# Nanobody mutations against the YorD domain-containing protein of bacteriophage SP-beta

The target is a YorD domain-containing protein from the Bacillus phage SP-beta.

Target sequence: MHVLFYDENYKYAGEDDIEINIEEGEKLPPNSTTTPIPSGLYVPKYDPEKDEWIESATKEYIESVTPPDPEPNPTELLKKQNALLSLQIAKLQADVSALKGGGAS

Starting nanobody, numbered sequentially along the chain: QVQLVESGGGSVQAGGSLRLSCAASGNTDILRYVGWFRQGPGKEREGVASISTRFGYTYYTDSVKGRFTISQDNAKNTIYLQMNSLKPEDTAMYFCAGAPYYPGHRNGPGEYLYWGRGTQVTVSS

Structure prediction before any mutation:
């Protein structure tokens, strides 16, 4: 059984795999849950009334620790490169059209 | 900003061992998870092992369980991958990666933001 721990402020404090049998009346350790943390939380905080993990980091903190160019998978990199190249082609086509038809004016 | 630098790669015969090191520098306190990933010739990058830097919980892909061990030395800001019983199929470029948040797929390369340049591991039969 996978268990996640939280501290006195309900902040994520670790996880472990333990051998317990809830159906036979065994209880989870104190200050713990089996509810998984969703992807992308910087400072996970457990809400025991809703049984969920929420973000407790400020937007300012998240921006300060996020790198400007994360390493994407190869497919995402190629998609970004195709989009950029398409914009460059469109700009060059517009420039060429202006030179042929409009620049003489 | 966080920099990750891998070392310890090389050539080894099948059955041998290598230990990879990932030295982290810069604002390393922001890291929550560090993982080792590998990419063989013509293959996609795949997760190998990861560790929670604050709490020490470890994850392994099935093909390396029992052979590889991920560990950390907090005093040196270094994450190690001990690779034992190496096989020719372990031949790949090995990368260290870090995340400043809790990754949903601990061995998923798309969950990691900081990447090293990689170190080559070659296992001959």
């Amino acid at each position: 059984m996978h268990v996640l721990f939280y501290d006195e402020n309900y902040k994520y404090a670790g996880e472990d795999d333990i051998e317990i049998n809830i159906e036979e009346g065994e209880k989870l350790p104190p200050n713990s849950t089996t509810t998984p943390i969703p992807s992308g939380l910087y400072v996970p905080k457990y809400d025991p009334e809703k049984d969920e993990w929420i973000e407790s980091a400020t937007k300012e903190y998240i921006e300060s620790v996020t790198p400007p160019d994360p390493e994407p998978n190869p497919t995402e990199l190629l998609k970004k490169q195709n989009a950029l190249l398409s914009l460059q082609i469109a700009k060059l086509q517009a420039d060429v059209s202006a030179l042929k038809g409009g620049g003489a004016s | 900003q966080v920099q990750l630098v891998e070392s310890g790669g090389g050539s080894v015969q099948a059955g041998g061992s290598l230990r990879l090191s990932c030295a982290a520098s810069g604002n390393t306190d922001i890291l929550r998870y560090v993982g080792w990933f590998r990419q063989g010739p013509g293959k996609e990058r795949e997760g190998v092992a990861s560790i929670s830097t604050r709490f020490g919980y470890t994850y392994y892909t099935d093909s390396v369980k029992g052979r590889f061990t991920i560990s950390q030395d907090n005093a040196k800001n270094t994450i190690y991958l001990q690779m034992n019983s190496l096989k020719p199929e372990d031949t790949a470029m090995y990368f260290c990666a870090g995340a400043p948040y809790y990754p949903g797929h601990r061995n998923g390369p798309g969950e990691y933001l900081y990447w090293g340049r990689g170190t080559q591991v070659t296992v001959s039969s």

Every structure and binding outcome here is computed, and none comes from measurement.

## 1. Gly104→Asn

For Gly104→Asn, in the nanobody's CDR3, predicted binding is about steady. Asparagine adds a polar side chain, but the model cannot place either version reliably on the target. The starting design remains the current lead.

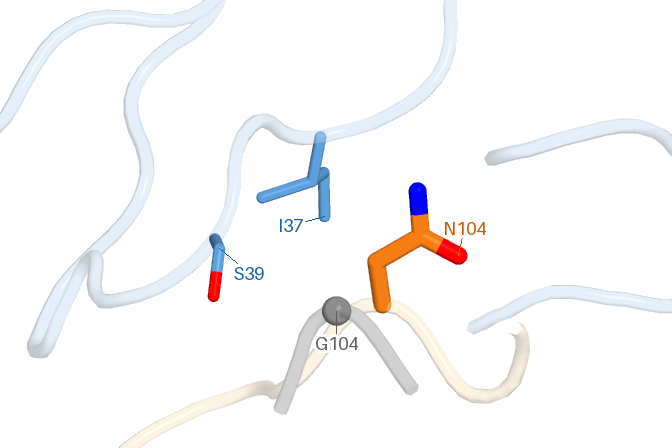
Gly104→Asn near Ile37 and Ser39, with the old side chain in gray, the new in orange and target residues in blue. Each close-up shows one of several predicted models, with close polar atoms joined by dashes; the text follows the consensus of the predictions, so the two can differ.

## 2. Pro100→Lys

Once Pro100→Lys is in CDR3, affinity is expected to be lower. A flexible, charged residue replaces a ring that restrains the backbone, though without a dependable pose the cause remains open.

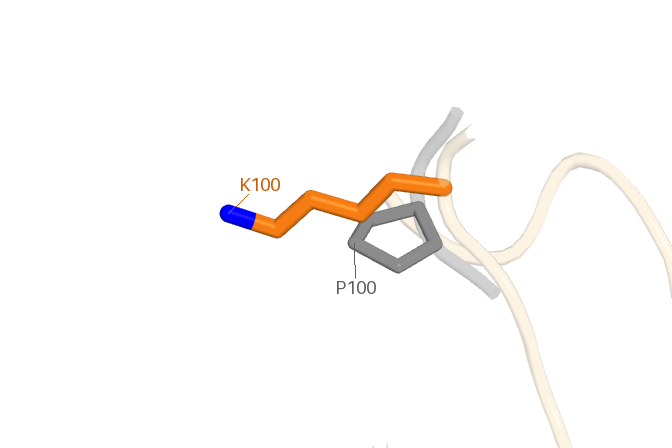
Pro100→Lys, with the old binder overlaid on the new pose and no target residue near enough to draw.

## 3. Arg32→Glu/Tyr102→Asp/Gly104→Phe

According to the structural model, Arg32→Glu/Tyr102→Asp/Gly104→Phe decreases binding. The variant reverses a charge in CDR1 and adds an acid and a new ring to CDR3. Its placement stays uncertain, and no mutation can be singled out.

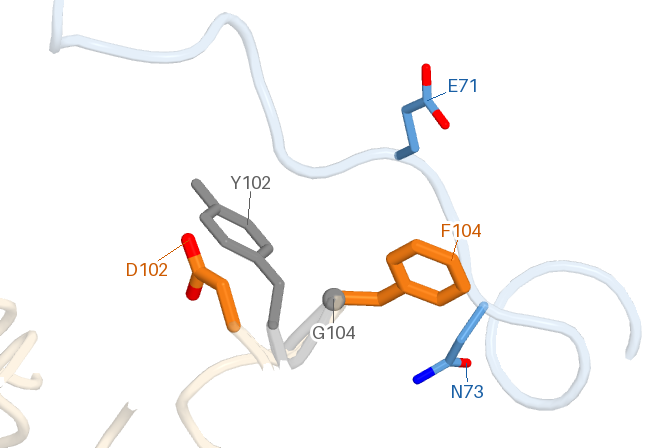
Tyr102→Asp and Gly104→Phe with target Glu71 and Asn73, the old binder overlaid on the new pose.

## 4. Phe55→Leu/Pro103→Leu/Tyr112→Met

With Phe55→Leu/Pro103→Leu/Tyr112→Met, predicted binding goes down. Flexible hydrophobic chains replace rings in CDR2 and CDR3, but no trustworthy interface emerges to explain the decline.

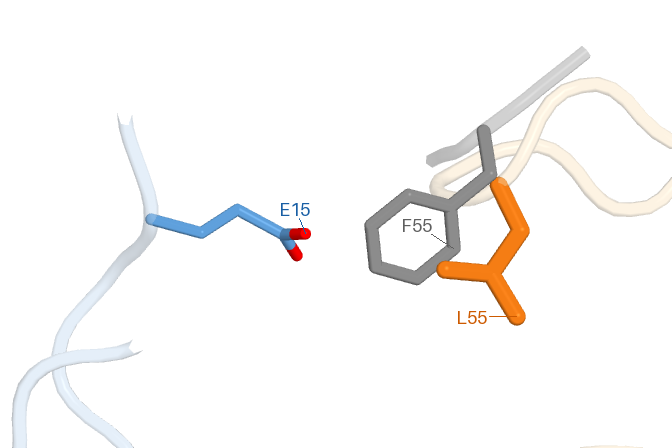
Phe55→Leu with target Glu15, the old binder overlaid on the new pose.

## 5. Phe55→Leu/Gly104→Lys/Tyr112→Arg

For Phe55→Leu/Gly104→Lys/Tyr112→Arg, modelled binding is lower. Extra positive charge in CDR3 might seem suited to this acid-rich target, yet the combination finds no settled position and is dropped.

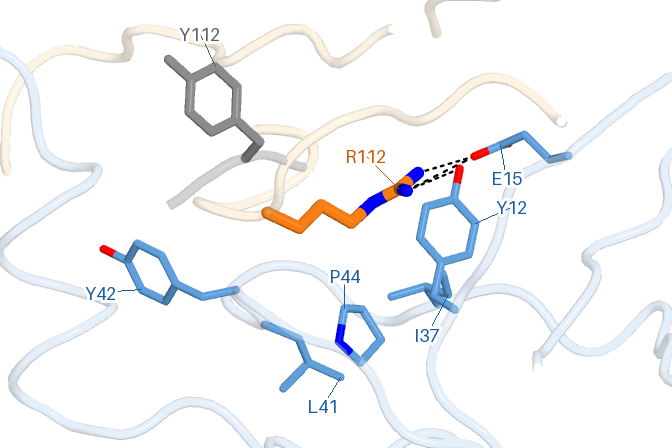
Tyr112→Arg with target residues including Tyr12, Glu15 and Tyr42, the old binder overlaid on the new pose.

## 6. Leu113→Arg

Once Leu113→Arg is in CDR3, predicted affinity is essentially unchanged. The leucine had no assignable contacts, whereas the arginine rests against target Pro67. This brings no clear advantage, so the starting design is retained.

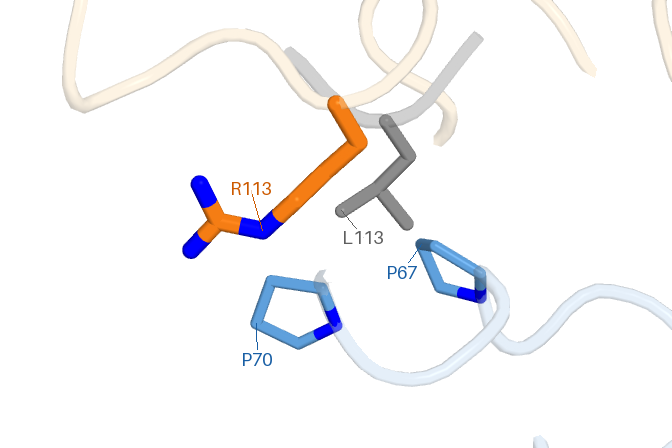
Leu113→Arg beside target Pro67 and Pro70.

## 7. Tyr102→Trp

According to the structural model, Tyr102→Trp increases binding. Where the tyrosine could not be placed, this CDR3 tryptophan packs against target Leu4, Tyr12, Glu15 and Ile37 and hydrogen-bonds to the Ile37 backbone. Its own backbone pairs with that of target Gly40 and Leu41. The broad indole ring plausibly anchors the loop in a partly hydrophobic site, and this variant becomes the current lead.

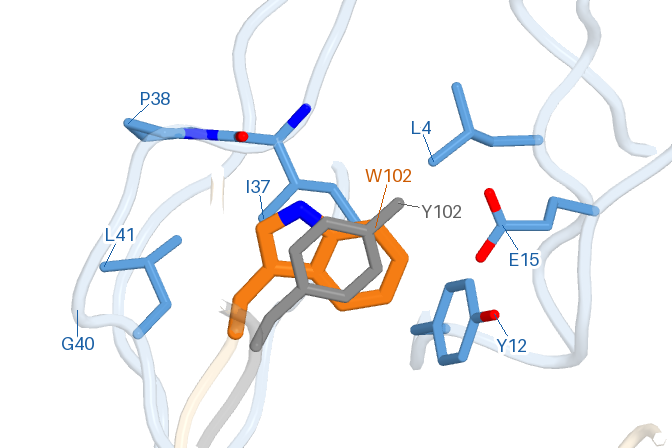
Tyr102→Trp among target Leu4, Tyr12, Glu15, Ile37, Gly40 and Leu41.

## 8. Tyr101→Gly/Trp102→Tyr/Gly104→Pro

With Tyr101→Gly/Trp102→Tyr/Gly104→Pro, computed binding goes down. In the current lead, Tyr101 lies against target Gly40 and Tyr42, Trp102 fills the neighboring site, and the Gly104 backbone hydrogen-bonds to target Ser39. The variant has no reliable pose. Removing a ring, shrinking another and constraining the backbone could each contribute.

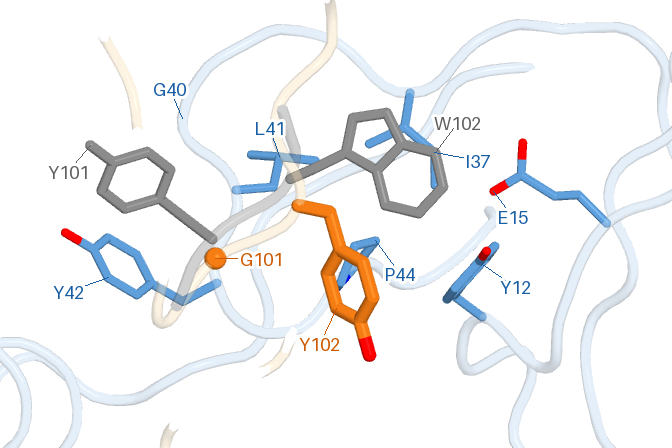
Trp102→Tyr and Tyr101→Gly near target Tyr12, Glu15, Ile37, Gly40 and Tyr42.

## 9. Gly104→Asp

For Gly104→Asp, predicted binding is lower. The glycine's backbone bond to target Ser39 gives way to an uncertain placement of the whole nanobody. Aspartate may crowd the loop, or its charge may be unwelcome on this acidic target.

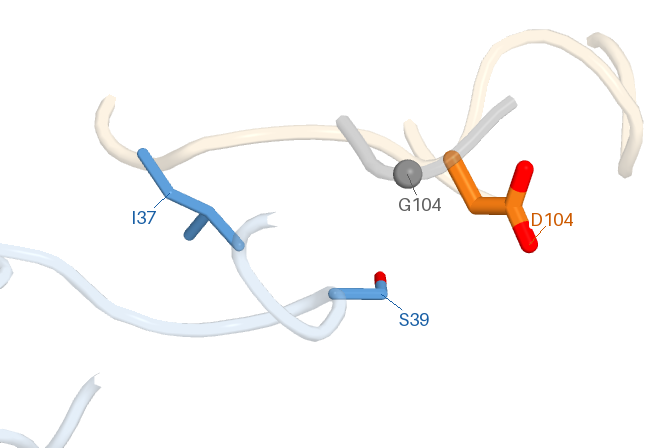
Gly104→Asp near target Ile37 and Ser39.

## 10. Tyr57→Arg

Once Tyr57→Arg is in CDR2, affinity is expected to fall. The tyrosine spans target His2, Glu15, Asp16 and Asp17 and hydrogen-bonds to Asp17. Although arginine complements those acids in charge, the pose becomes doubtful. These strand residues appear to be better served by a flat ring with a hydroxyl.

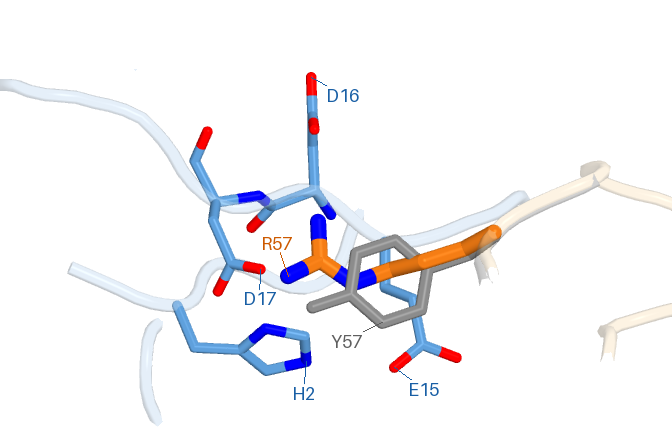
Tyr57→Arg by target His2, Glu15, Asp16 and Asp17, with the variant overlaid on the earlier pose.

## 11. Leu113→Val

According to the structural model, Leu113→Val leaves binding largely unaffected. Both side chains pack against target Pro67, so the shorter one seems sufficient. The current lead keeps its leucine.

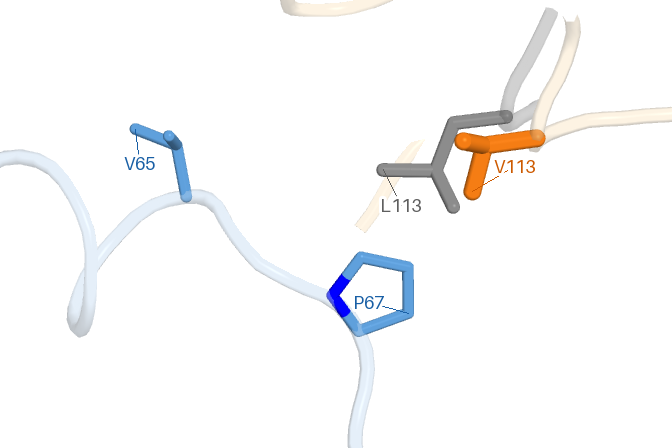
Leu113→Val beside target Val65 and Pro67.

## 12. Tyr101→His

With Tyr101→His, predicted binding goes down. Histidine still lies against target Gly40 and Tyr42, and binder Pro100 now reaches target Val65. However, binder Arg32 loses its hydrogen bond to the Tyr42 backbone, Gly104 its bond to Ser39, and Arg106 its salt bridge with Glu15. The smaller, more polar ring may seat the loop less well.

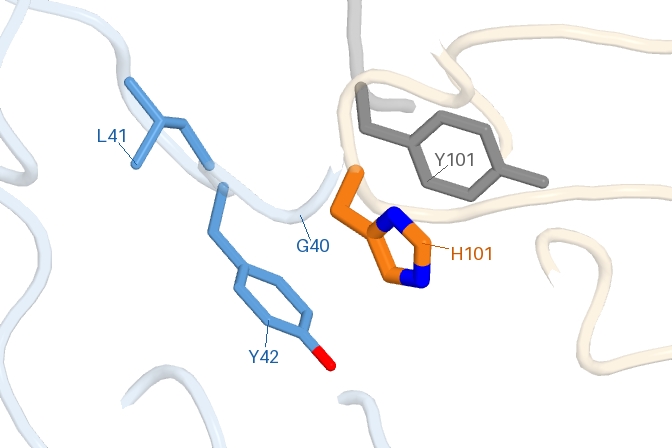
Tyr101→His against target Gly40, Leu41 and Tyr42.

## 13. Ser52→Arg/Tyr59→Val/Trp102→Gln

For Ser52→Arg/Tyr59→Val/Trp102→Gln, modelled binding is much lower. In CDR2, Ser52 only grazed target Tyr12, while Tyr59 hydrogen-bonded to target His2 and Glu15, which a valine side chain cannot do. Glutamine also removes the large ring at 102. No credible pose remains, and the loss cannot be apportioned among the mutations.

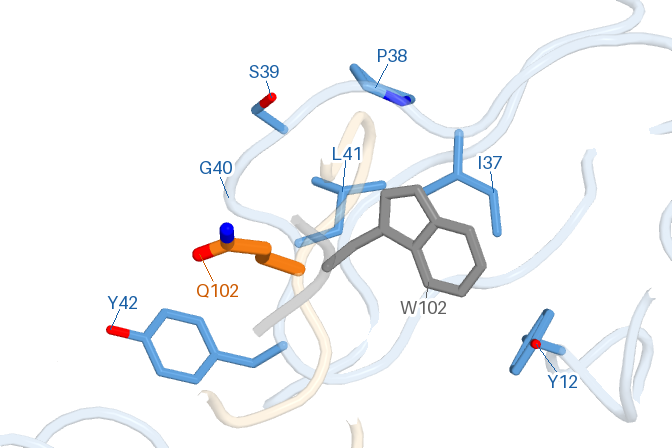
Trp102→Gln near target Tyr12, Ile37, Gly40 and Leu41, with the variant overlaid on the earlier pose.

## 14. Tyr101→Phe/Trp102→Tyr/Tyr114→Lys

Once Tyr101→Phe/Trp102→Tyr/Tyr114→Lys is in CDR3, predicted affinity is higher. Phe101 keeps the packing on target Gly40 and Tyr42 without a hydroxyl. Tyr102 gives up target Leu4 and the bond to the Ile37 backbone, but retains the other packing and backbone pairing and hydrogen-bonds to Glu15. Lys114 makes no persistent contact, whereas the tyrosine engaged target Val65 and Pro67.

Elsewhere, binder Pro100 meets target Val65, and His105 packs against and bonds to target His2, while binder Arg32, Tyr33 and Gly104 lose hydrogen bonds. The starting design also has Tyr102, so its value seems to depend on the surrounding residues. All three mutations pass into the current lead, with no individual credit.

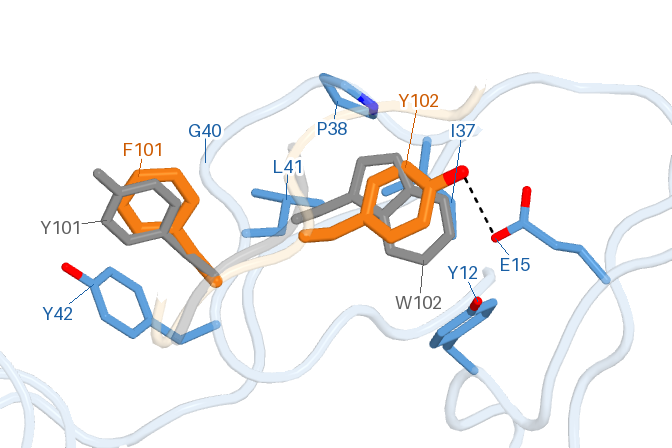
Trp102→Tyr and Tyr101→Phe among target Tyr12, Glu15, Ile37, Gly40 and Tyr42.

## 15. Tyr102→Val/Pro103→Asn/Glu111→Asp

According to the structural model, Tyr102→Val/Pro103→Asn/Glu111→Asp sharply decreases binding, and the nanobody can no longer be placed with confidence. Valine lacks the ring and hydroxyl that engaged target Tyr12, Glu15 and Ile37. Pro103 only brushed target Ser39, but Glu111 hydrogen-bonded to it. Losing the aromatic anchor is a plausible cause, though it is not isolated.

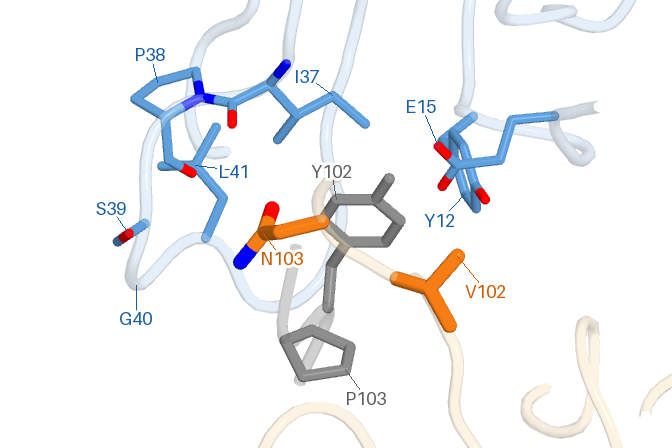
Tyr102→Val and Pro103→Asn near target Tyr12, Glu15, Ile37 and Ser39.

## 16. Phe55→Leu/Phe101→Val/Glu111→Asp

With Phe55→Leu/Phe101→Val/Glu111→Asp, predicted binding drops steeply. Phe55 packed on target Tyr12 and Ala13, whereas leucine scarcely reaches Tyr12. Val101 touches target Gly40, Leu41 and Tyr42, but the shorter Asp111 no longer bonds to Ser39.

The nanobody shifts: its Tyr57 slides from target Glu15 and Asp16 toward Ala13 and Gly14, and Tyr102 loses its backbone bond to Gly40. A new bond from binder Tyr33 to the Tyr42 backbone evidently does not compensate.

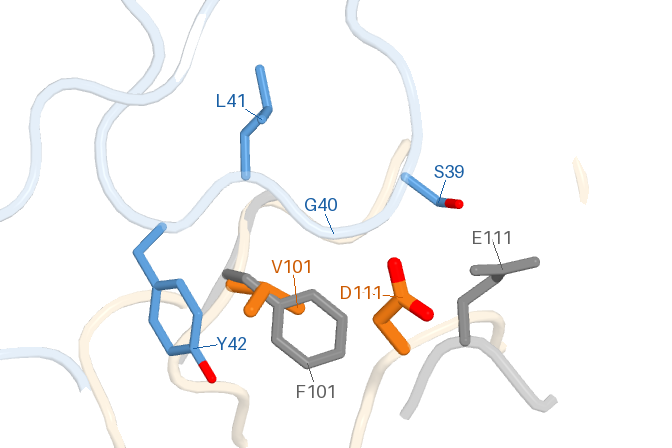
Phe101→Val and Glu111→Asp beside target Ser39, Gly40, Leu41 and Tyr42.

## 17. Leu113→His

For Leu113→His, computed binding is much lower. Both residues make only glancing contact with target Pro67, and binder His105 loses its hydrogen bond to target His2. These small changes do not explain so large a fall.

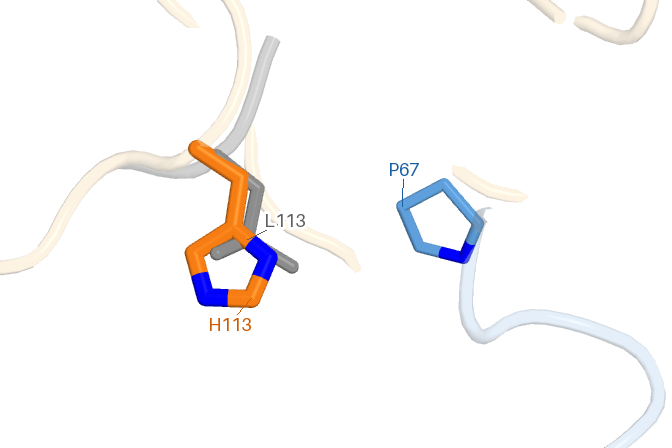
Leu113→His beside target Pro67.

## 18. Pro103→Ile

Once Pro103→Ile is in CDR3, affinity is expected to be higher. Like proline, isoleucine only skims target Ser39, but the pose shifts. Binder Asn107 gains a hydrogen bond to Ser39, Glu111 switches from bonding with that serine to packing against it, and His105 loses its bond to target His2. The benefit may be indirect, with the loop resettling once freed from proline's constraint. This variant becomes the current lead.

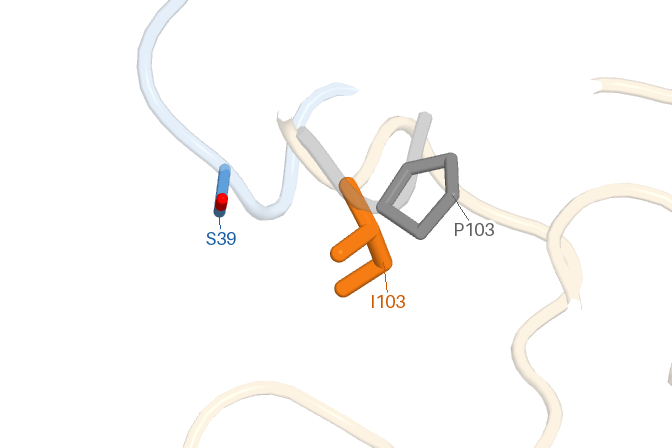
Pro103→Ile beside target Ser39.

## 19. Tyr57→Lys/Phe101→Trp/Tyr102→Phe

According to the structural model, Tyr57→Lys/Phe101→Trp/Tyr102→Phe greatly decreases binding. Lys57 makes only marginal contact with the target's acidic strand and loses the Asp17 hydrogen bond. Trp101 keeps target Tyr42 but leaves Gly40. Phe102 reaches target Pro44 but, lacking a hydroxyl, cannot bond to Glu15, and its backbone link to Gly40 also disappears.

The pose moves, and binder His105, Asn107 and Glu111 lose contacts with target His2 or Ser39. Any of the three mutations may contribute.

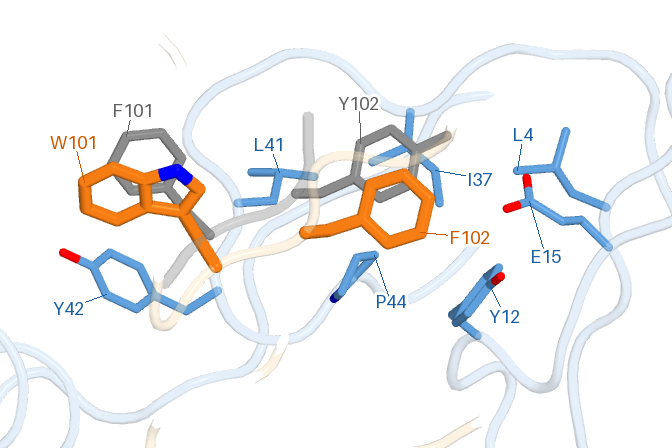
Tyr102→Phe and Phe101→Trp near target Tyr12, Glu15, Ile37, Tyr42 and Pro44.

## The best design and what the target favors

The best design is variant 18, which differs from the start by Tyr101→Phe/Pro103→Ile/Tyr114→Lys. It is predicted to bind far better, with a confidently modelled interface.

Final sequence: QVQLVESGGGSVQAGGSLRLSCAASGNTDILRYVGWFRQGPGKEREGVASISTRFGYTYYTDSVKGRFTISQDNAKNTIYLQMNSLKPEDTAMYFCAGAPFYIGHRNGPGEYLKWGRGTQVTVSS

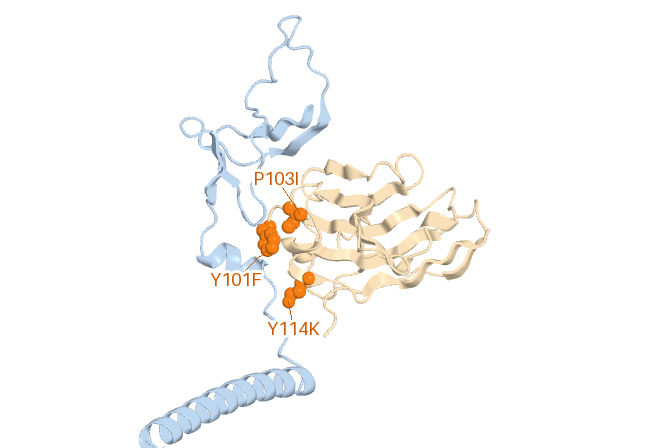
The final complex, with the target in pale blue, the binder in pale orange and side chains that differ from the start as orange spheres.

The predictions favor an aromatic pair in CDR3. Phe101 covers target Gly40 and Tyr42, while position 102 suits tyrosine or tryptophan, depending on its neighbors. Either ring packs among target Tyr12, Glu15 and Ile37 and offers a hydrogen-bond donor, while the backbone pairs with Gly40 and Leu41. Isoleucine is preferred to proline at 103, and Gly104, Asn107 and Glu111 gather around target Ser39.

In CDR2, the predictions favor keeping Phe55 against target Tyr12, Ala13 and Gly14, and Tyr57 across His2 and the acidic strand. At the margins of the final interface, binder Asp29 and Pro100 meet target Val65, Ile30 and Lys114 meet Pro67, and Arg32 bonds to Tyr61.

The models argue against histidine at 101 or 113, aspartate at 104 and, with less certainty because the mutations came in groups, non-aromatic residues at 55, 101 and 102. They also disfavor trading Tyr57 for a positive charge, despite the acids beside it.